The target is an HPr-rel-A system PqqD family protein from Sphingomonadales.

Target sequence: MIQKYRAAPKDDLIWHDLDSMTLIFHRPSGITHMLADPVPAIIEVMEDAPLSAAEIASRLTASFDVEAGADSENIVLARMEELLALGLVSRVSG

Starting nanobody, numbered sequentially along its chain: DVQLVESGGGLVQPGGSLRLSCAASESIFAFNTMAWYRQGPGEQRELVAVISFAGRTSYADSVKGRFTISRDNAKNMVYLLMSNLRPEDTAVYYCNRRGLEPWGQGTQVTVSS

Backbone model:
Amino acid sequence: MIQKYRAAPKDDLIWHDLDSMTLIFHRPSGITHMLADPVPAIIEVMEDAPLSAAEIASRLTASFDVEAGADSENIVLARMEELLALGLVSRVSG
Amino acid sequence: DVQLVESGGGLVQPGGSLRLSCAASESIFAFNTMAWYRQGPGEQRELVAVISFAGRTSYADSVKGRFTISRDNAKNMVYLLMSNLRPEDTAVYYCNRRGLEPWGQGTQVTVSS
């Protein structure tokens, strides 16, 4: 079984872009998270959909006419553990 | 070599419009939130507008309602449409991945009657 993930619902997140960093306020937890690129892009492309790391990587690379590969998938996997720990992403029924 | 090339600046009268363009190498552009900055004479560079990878935008209060940032990810391009320009908008305008090297040469916008 391929592990899938889901971002926090879009309506639960309030976004502020700063110089070099993006702030995300998570309404249910009341916590503001300070995140650097590419982490905010990962959350944005998930759009509340249940996706594998490969599917997320595919969405990240789609607009650049470049097929997702092991490098982009590894970037997603590495950042996924941080997002899980912050509660901004959850594992889908495992 | 990594490049950022800003263009589209010029001399314009108050109330006028300009469209700035920014060509960025893929390594600068991919997955990054992009921004326009400006620097007036003797001033610090200030953030003007931001656009996320997925197209979410934000603006400095001084330009809200007058400026529009956009991006074309397929072409690695960022744009700034400036309307109802004022003398205080006079500056060198830079596009960048939120304050990180490298910086381009910028494009001069001069608003003068």

Nothing here rests on measurement; every structure and outcome is predicted.

## Positions 29, 33 and 54

The first variant changes the binder's phenylalanine 29 to valine, threonine 33 to asparagine and alanine 54 to asparagine. The original residues respectively pack against target Phe64, hydrogen-bond to target Asp37 and rest on target Glu44. What these substitutions do to predicted binding is weaken it greatly. No reliable bound structure emerges, and no single substitution can be blamed.

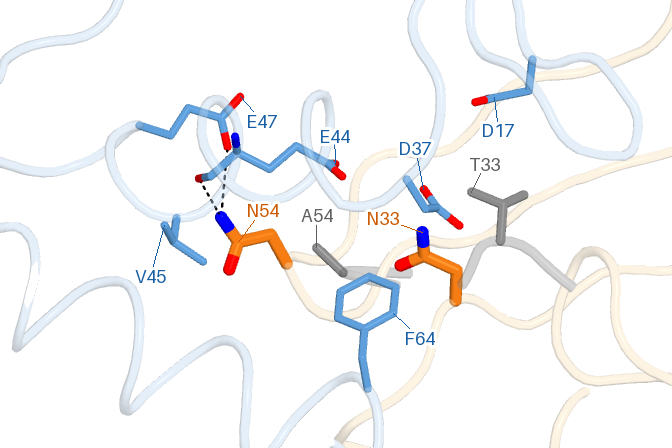
Alanine 54 and threonine 33 to asparagine near target Asp37 and Glu44, with old side chains gray, new ones orange and target residues blue. Only one of the repeated predictions is pictured each time, with dashes for its possible hydrogen bonds; the description keeps to bonds found in a majority of the models.

## Position 56

Binder arginine 56, which lies against target Trp15 and forms salt bridges with Asp17 and Glu44, becomes phenylalanine. According to the prediction, this makes the binder much worse at holding the target. Its placement becomes uncertain, probably because a neutral ring cannot pair with the two carboxylates.

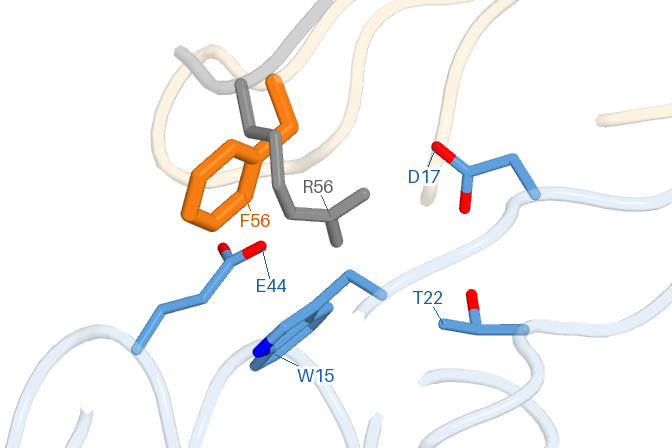
Arginine 56 to phenylalanine, with target Trp15, Asp17 and Glu44.

## Position 31

Changing phenylalanine 31 to tyrosine adds a hydroxyl to a binder ring that touches target Leu60 and Phe64. For this binder, the substitution is predicted to be roughly neutral. Tyr31 meets target Pro38 instead, perhaps trading one nonpolar contact for a comparable one.

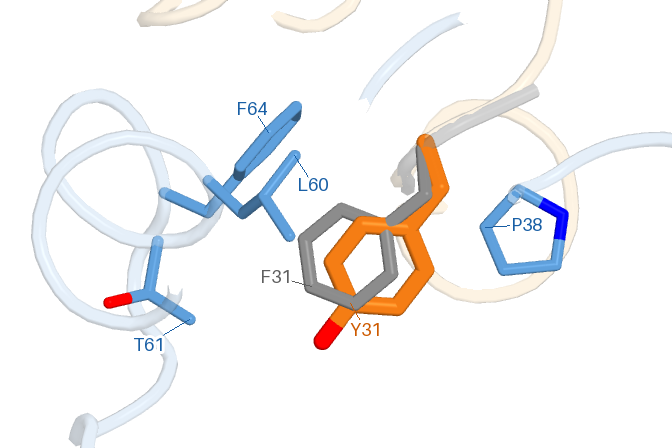
Phenylalanine 31 to tyrosine, with target Pro38, Leu60 and Phe64.

## Leucine at 53

Binder phenylalanine 53, seated against target Ala41, Leu60 and Phe64, becomes leucine. Predicted binding is essentially unaffected. Leucine keeps the Ala41 and Phe64 contacts, suggesting that a smaller hydrophobic group suffices. Elsewhere, binder Ser58 gains a hydrogen bond to target Asp17, while binder Arg98 loses its backbone hydrogen bond to target Ser20.

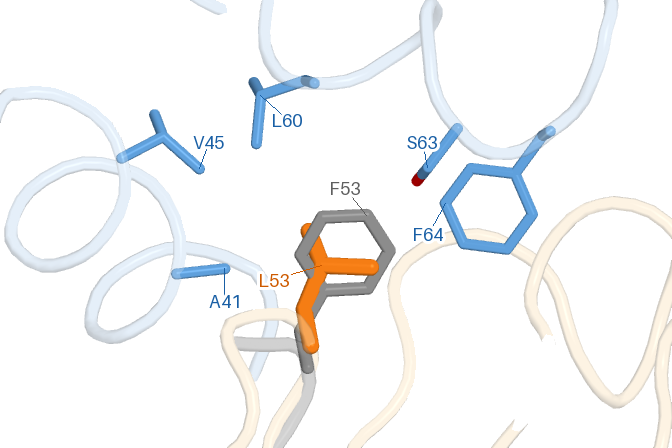
Phenylalanine 53 to leucine, with target Ala41, Leu60 and Phe64.

## Tyrosine at 53

Another change is made over the same hydrophobic patch: binder phenylalanine 53 to tyrosine. The predicted outcome is a decline in binding, with no dependable pose. Since leucine is tolerated, the likely cost is burying a hydroxyl among nonpolar groups.

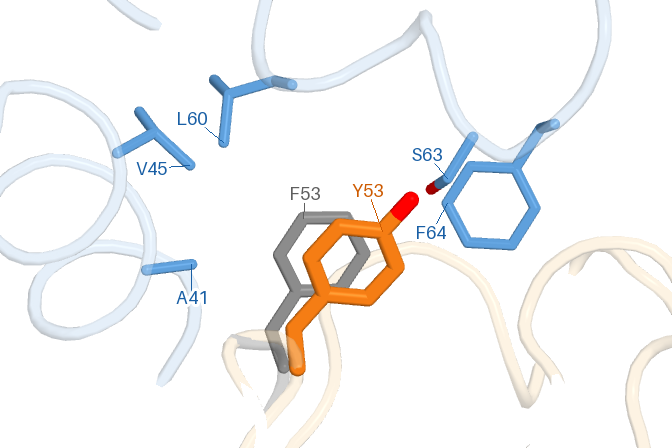
Phenylalanine 53 to tyrosine, laid onto the earlier pose beside target Ala41, Leu60 and Phe64.

## Position 58

Binder serine 58, which only grazes target Asp17, becomes threonine. This leaves predicted binding about as it is. Threonine remains just as peripheral, so its extra methyl probably has little to engage. Binder Arg98 loses its backbone bond to target Ser20 without evident cost.

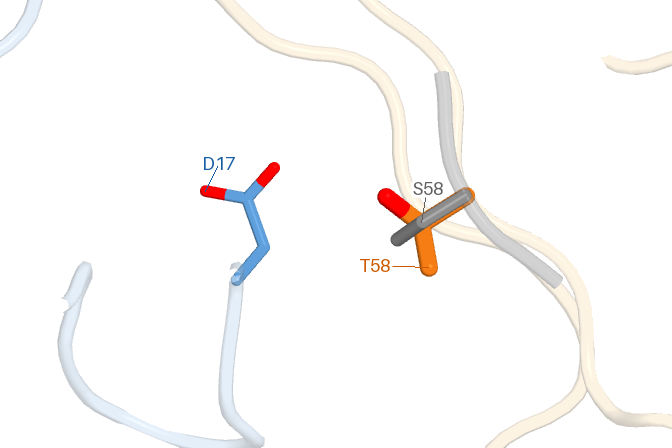
Serine 58 to threonine, with target Asp17.

## Position 99

In the binder's CDR3 loop, glycine 99, in faint contact with target Asp19, becomes leucine. According to the prediction, the binder holds the target about as well as before. Leucine finds no lasting partner, and the pose shifts. Binder Phe29 and Phe31 leave target Phe64, and binder Thr33 loses its backbone bond to target Asp37. New contacts from Phe31 to target Pro38, Val66 and Ser72 may compensate.

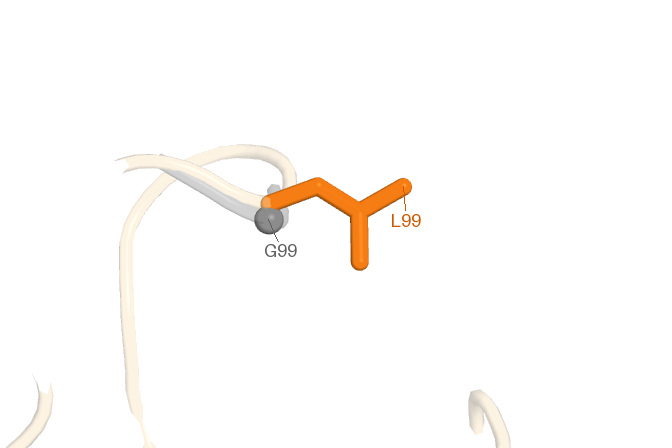
Glycine 99 to leucine, with the old binder laid onto the new pose.

## Position 98

Binder arginine 98 becomes phenylalanine. The arginine forms salt bridges with target Asp17 and Asp37 and hydrogen bonds with Leu18, Ser20, Met21 and Thr22. For this binder, the substitution is computed to be about neutral. The complex adopts a different pose, with Phe98 against target Ser20. The contacts do not explain why losing such a network costs so little.

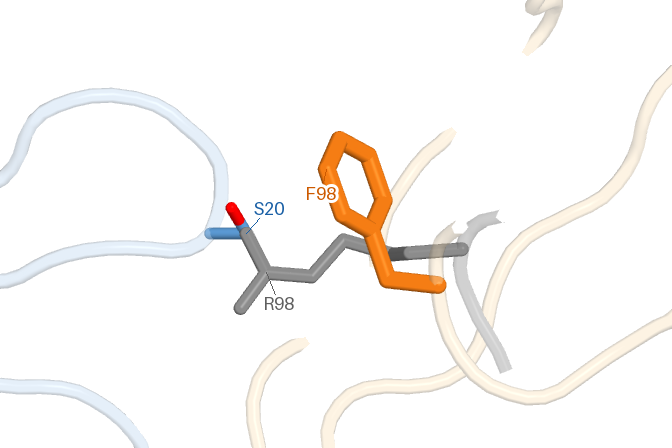
Arginine 98 to phenylalanine near target Ser20, with the old binder laid onto the new pose.

## Positions 26, 31 and 50

Still built on the starting binder, this variant changes glutamate 26 to tyrosine, phenylalanine 31 to tyrosine and valine 50 to phenylalanine. Glu26 brushes target Phe64, Phe31 touches target Leu60 and Phe64, and Val50 rests on target Asp17. Predicted binding improves greatly, making this the best design so far.

Tyr26 now lies against Phe64, Tyr31 keeps Leu60, and Phe50 reaches target Leu18 as well as Asp17. Binder Thr33 retains only its backbone bond to target Asp37. Broader aromatic packing plausibly explains the gain, though this variant cannot apportion the credit.

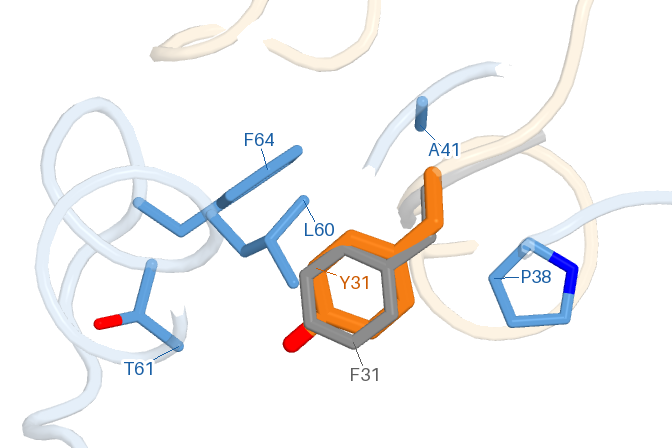
Phenylalanine 31 to tyrosine, with target Pro38, Ala41, Leu60 and Phe64.

## Position 50

One change is made to the new binder: phenylalanine 50, which covers target Asp17 and Leu18, returns to valine. The predicted outcome is a decline in binding. Valine reaches only Asp17, and binder Arg98 loses its backbone bond to target Ser20. The reversal isolates a contribution from Phe50, probably its reach to Leu18, and the ring is retained.

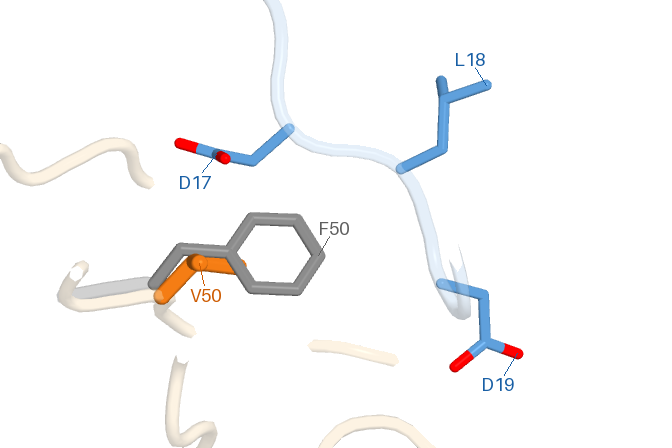
Phenylalanine 50 to valine, with target Asp17, Leu18 and Asp19.

## Positions 30, 56 and 100

This variant changes binder alanine 30 to phenylalanine, arginine 56 to leucine and leucine 100 to glutamate. Ala30 and Leu100 skim target Phe64 and Ser20 respectively, while Arg56 engages target Trp15, Asp17 and Glu44. What the combination does to modelled binding is weaken it sharply, leaving no trustworthy pose. Lost salt bridges would fit the result with phenylalanine at 56, but the other substitutions may contribute.

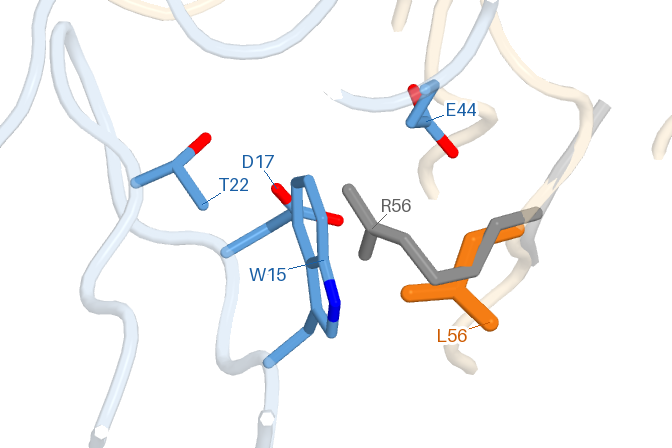
Arginine 56 to leucine, laid onto the earlier pose beside target Trp15, Asp17 and Glu44.

## Tyrosine at 29

Binder phenylalanine 29, in contact with target Phe64, becomes tyrosine. According to the prediction, this makes the binder worse at holding the target. Tyr29 makes no persistent contact, perhaps because its hydroxyl favors water over this nonpolar surface.

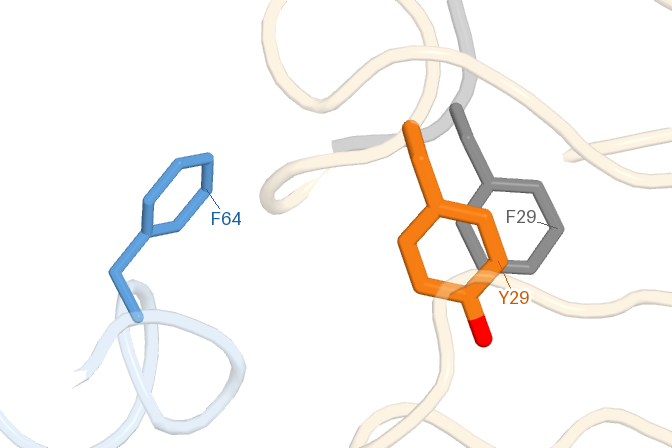
Phenylalanine 29 to tyrosine, with target Phe64.

## Position 33

Binder threonine 33, whose backbone hydrogen-bonds to target Asp37, becomes serine. For this binder, the substitution strongly hinders predicted binding.

Serine nevertheless adds a hydrogen bond to Asp37, and binder Asn73 and Arg98 gain bonds to target Ser63 and Asp19 respectively. Against that, binder Asn32 loses its packing against target Asp37, Phe50 leaves target Leu18, and Arg98 loses its backbone bond to target Ser20. Threonine's methyl may help hold the neighboring binder surface in shape, a role that extra hydrogen bonds would not replace.

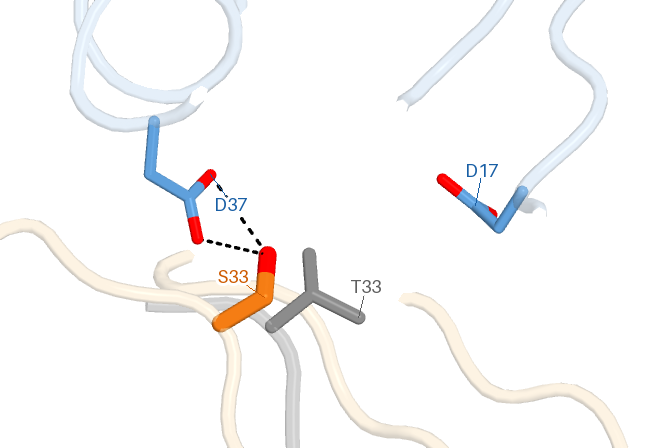
Threonine 33 to serine, with target Asp17 and Asp37.

## Positions 30, 32 and 53

Here binder alanine 30 changes to arginine, asparagine 32 to serine and phenylalanine 53 to histidine. Ala30 scarcely reaches target Phe64, Asn32 leans on target Asp37, and Phe53 sits among target Ala41, Val45, Leu60 and Phe64. Predicted binding suffers severely, and the binder cannot be placed with confidence. Polar groups beside the hydrophobic patch are a plausible cause, though their effect cannot be separated from that of Ser32.

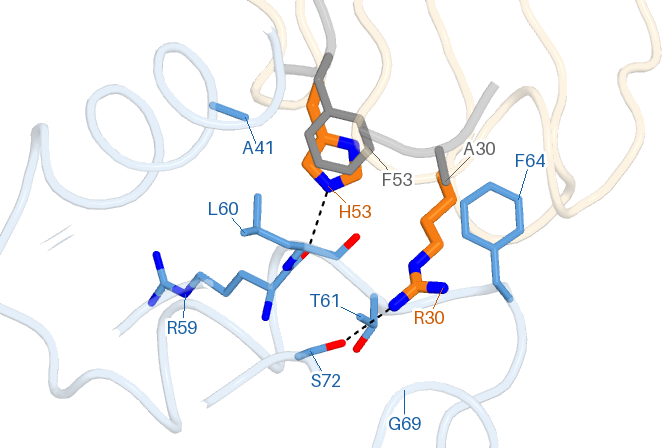
Phenylalanine 53 to histidine and alanine 30 to arginine, with target Ala41, Leu60 and Phe64.

## Position 32

A change is made where the binder leans on target Asp37: asparagine 32 to lysine. The predicted outcome is a steep decline in binding. Lysine touches Asp37 but forms no salt bridge, despite the opposite charges. Binder Phe53 and Asn73 lose target Phe64, and Arg98 loses its backbone bond to target Ser20, suggesting that the longer side chain disturbs the wider fit.

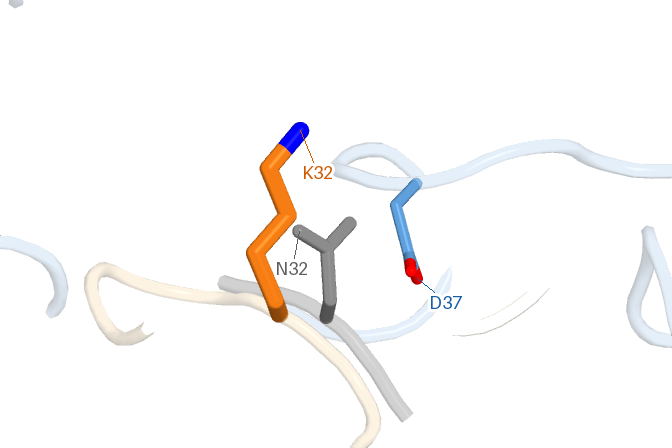
Asparagine 32 to lysine, with target Asp37.

## Position 30

Binder alanine 30, at the fringe of target Phe64, becomes isoleucine. What this does to predicted binding is strengthen it, and the variant becomes the best design so far. Ile30 packs against Phe64, binder Tyr26 gains target Val66, and binder Asn73 hydrogen-bonds to target Ser63. The branched hydrocarbon probably fills space that alanine leaves open.

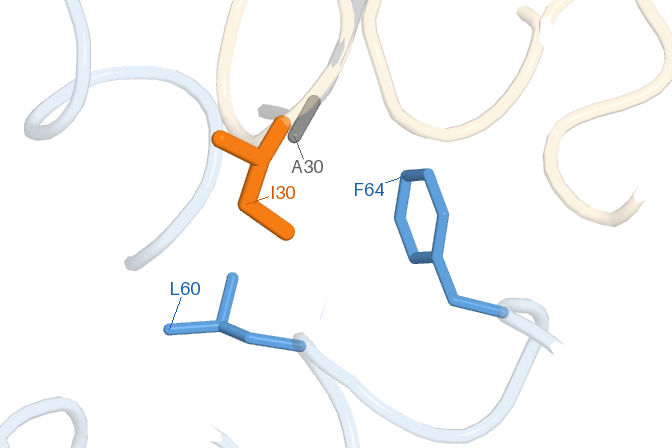
Alanine 30 to isoleucine, with target Leu60 and Phe64.

## Positions 30, 54 and 98

This variant changes binder isoleucine 30 to leucine, alanine 54 to arginine and arginine 98 to asparagine. Ile30 touches target Phe64, Ala54 touches target Glu44, and Arg98 engages target Asp37 and the stretch from Asp17 to Thr22. According to the prediction, the binder becomes worse at holding the target.

In a different pose, Leu30 meets target Ser72 and Ile75. Arg54 forms a salt bridge with Glu44 and contacts target Trp15, Pro40, Ala41 and Phe64, while Asn98 hardly reaches target Ser20. The new contacts apparently fail to repay those lost, but no one substitution can be held responsible.

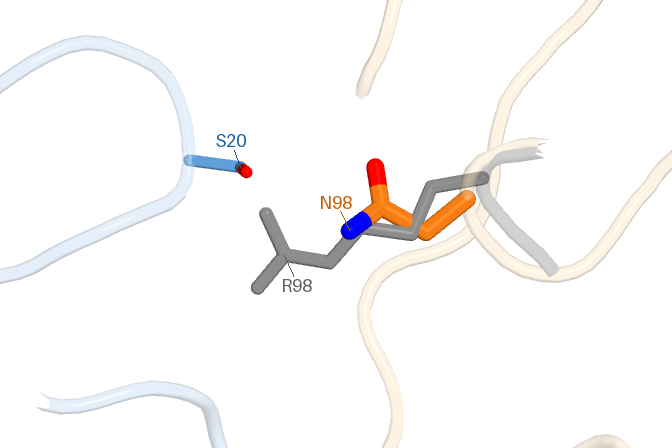
Arginine 98 to asparagine near target Ser20, with the old binder laid onto the new pose.

## Leucine at 29

In the design carrying Ile30, binder phenylalanine 29, which rests against target Phe64, becomes leucine. For this binder, the substitution helps predicted binding, and it is kept. Leu29 touches the same residue, so the contacts alone do not explain the gain. Leucine may fit more easily beside Ile30 while remaining nonpolar, unlike tyrosine.

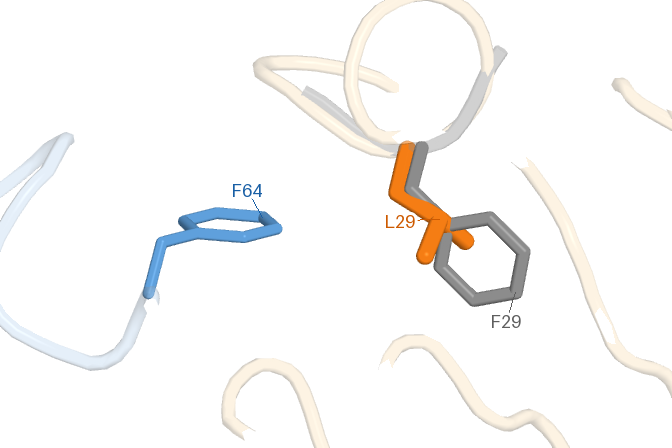
Phenylalanine 29 to leucine, with target Phe64.

## The resulting interface

The best design overall carries Tyr26, Leu29, Ile30, Tyr31 and Phe50. It is predicted to bind far better than the starting nanobody, through a confidently modelled interface.

Final sequence: DVQLVESGGGLVQPGGSLRLSCAASYSILIYNTMAWYRQGPGEQRELVAFISFAGRTSYADSVKGRFTISRDNAKNMVYLLMSNLRPEDTAVYYCNRRGLEPWGQGTQVTVSS

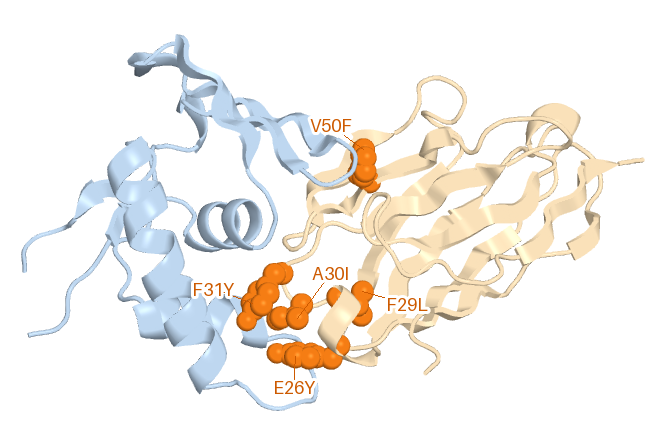
The final complex, with the target pale blue, the binder pale orange and side chains that differ from the start as orange spheres.

The predictions favor hydrophobic cover for the target patch around Leu60 and Phe64. Binder Leu29, Ile30 and Phe53 supply it, flanked by Tyr26 and Tyr31, whose individual benefits are unproven. Leucine is tolerated at 53, whereas tyrosine is disfavored at both 29 and 53. At 50, phenylalanine, which reaches target Leu18, is preferred to valine.

For the target's acidic groups, the predictions favor binder Arg56 bridging Asp17 and Glu44, and binder Asn32 and Thr33 beside target Asp37. Binder Arg98 makes an extensive polar network, although phenylalanine there fares similarly in another pose. Untested support comes from hydrogen bonds linking binder Tyr37 to target Asp19, Ser52 to target Glu44, and Asn73 and Ala74 to target Ser63. The predictions argue against a nonpolar residue at 56, lysine at 32 and serine at 33: an added charge or hydrogen bond seems to be worth little when the surrounding packing is lost.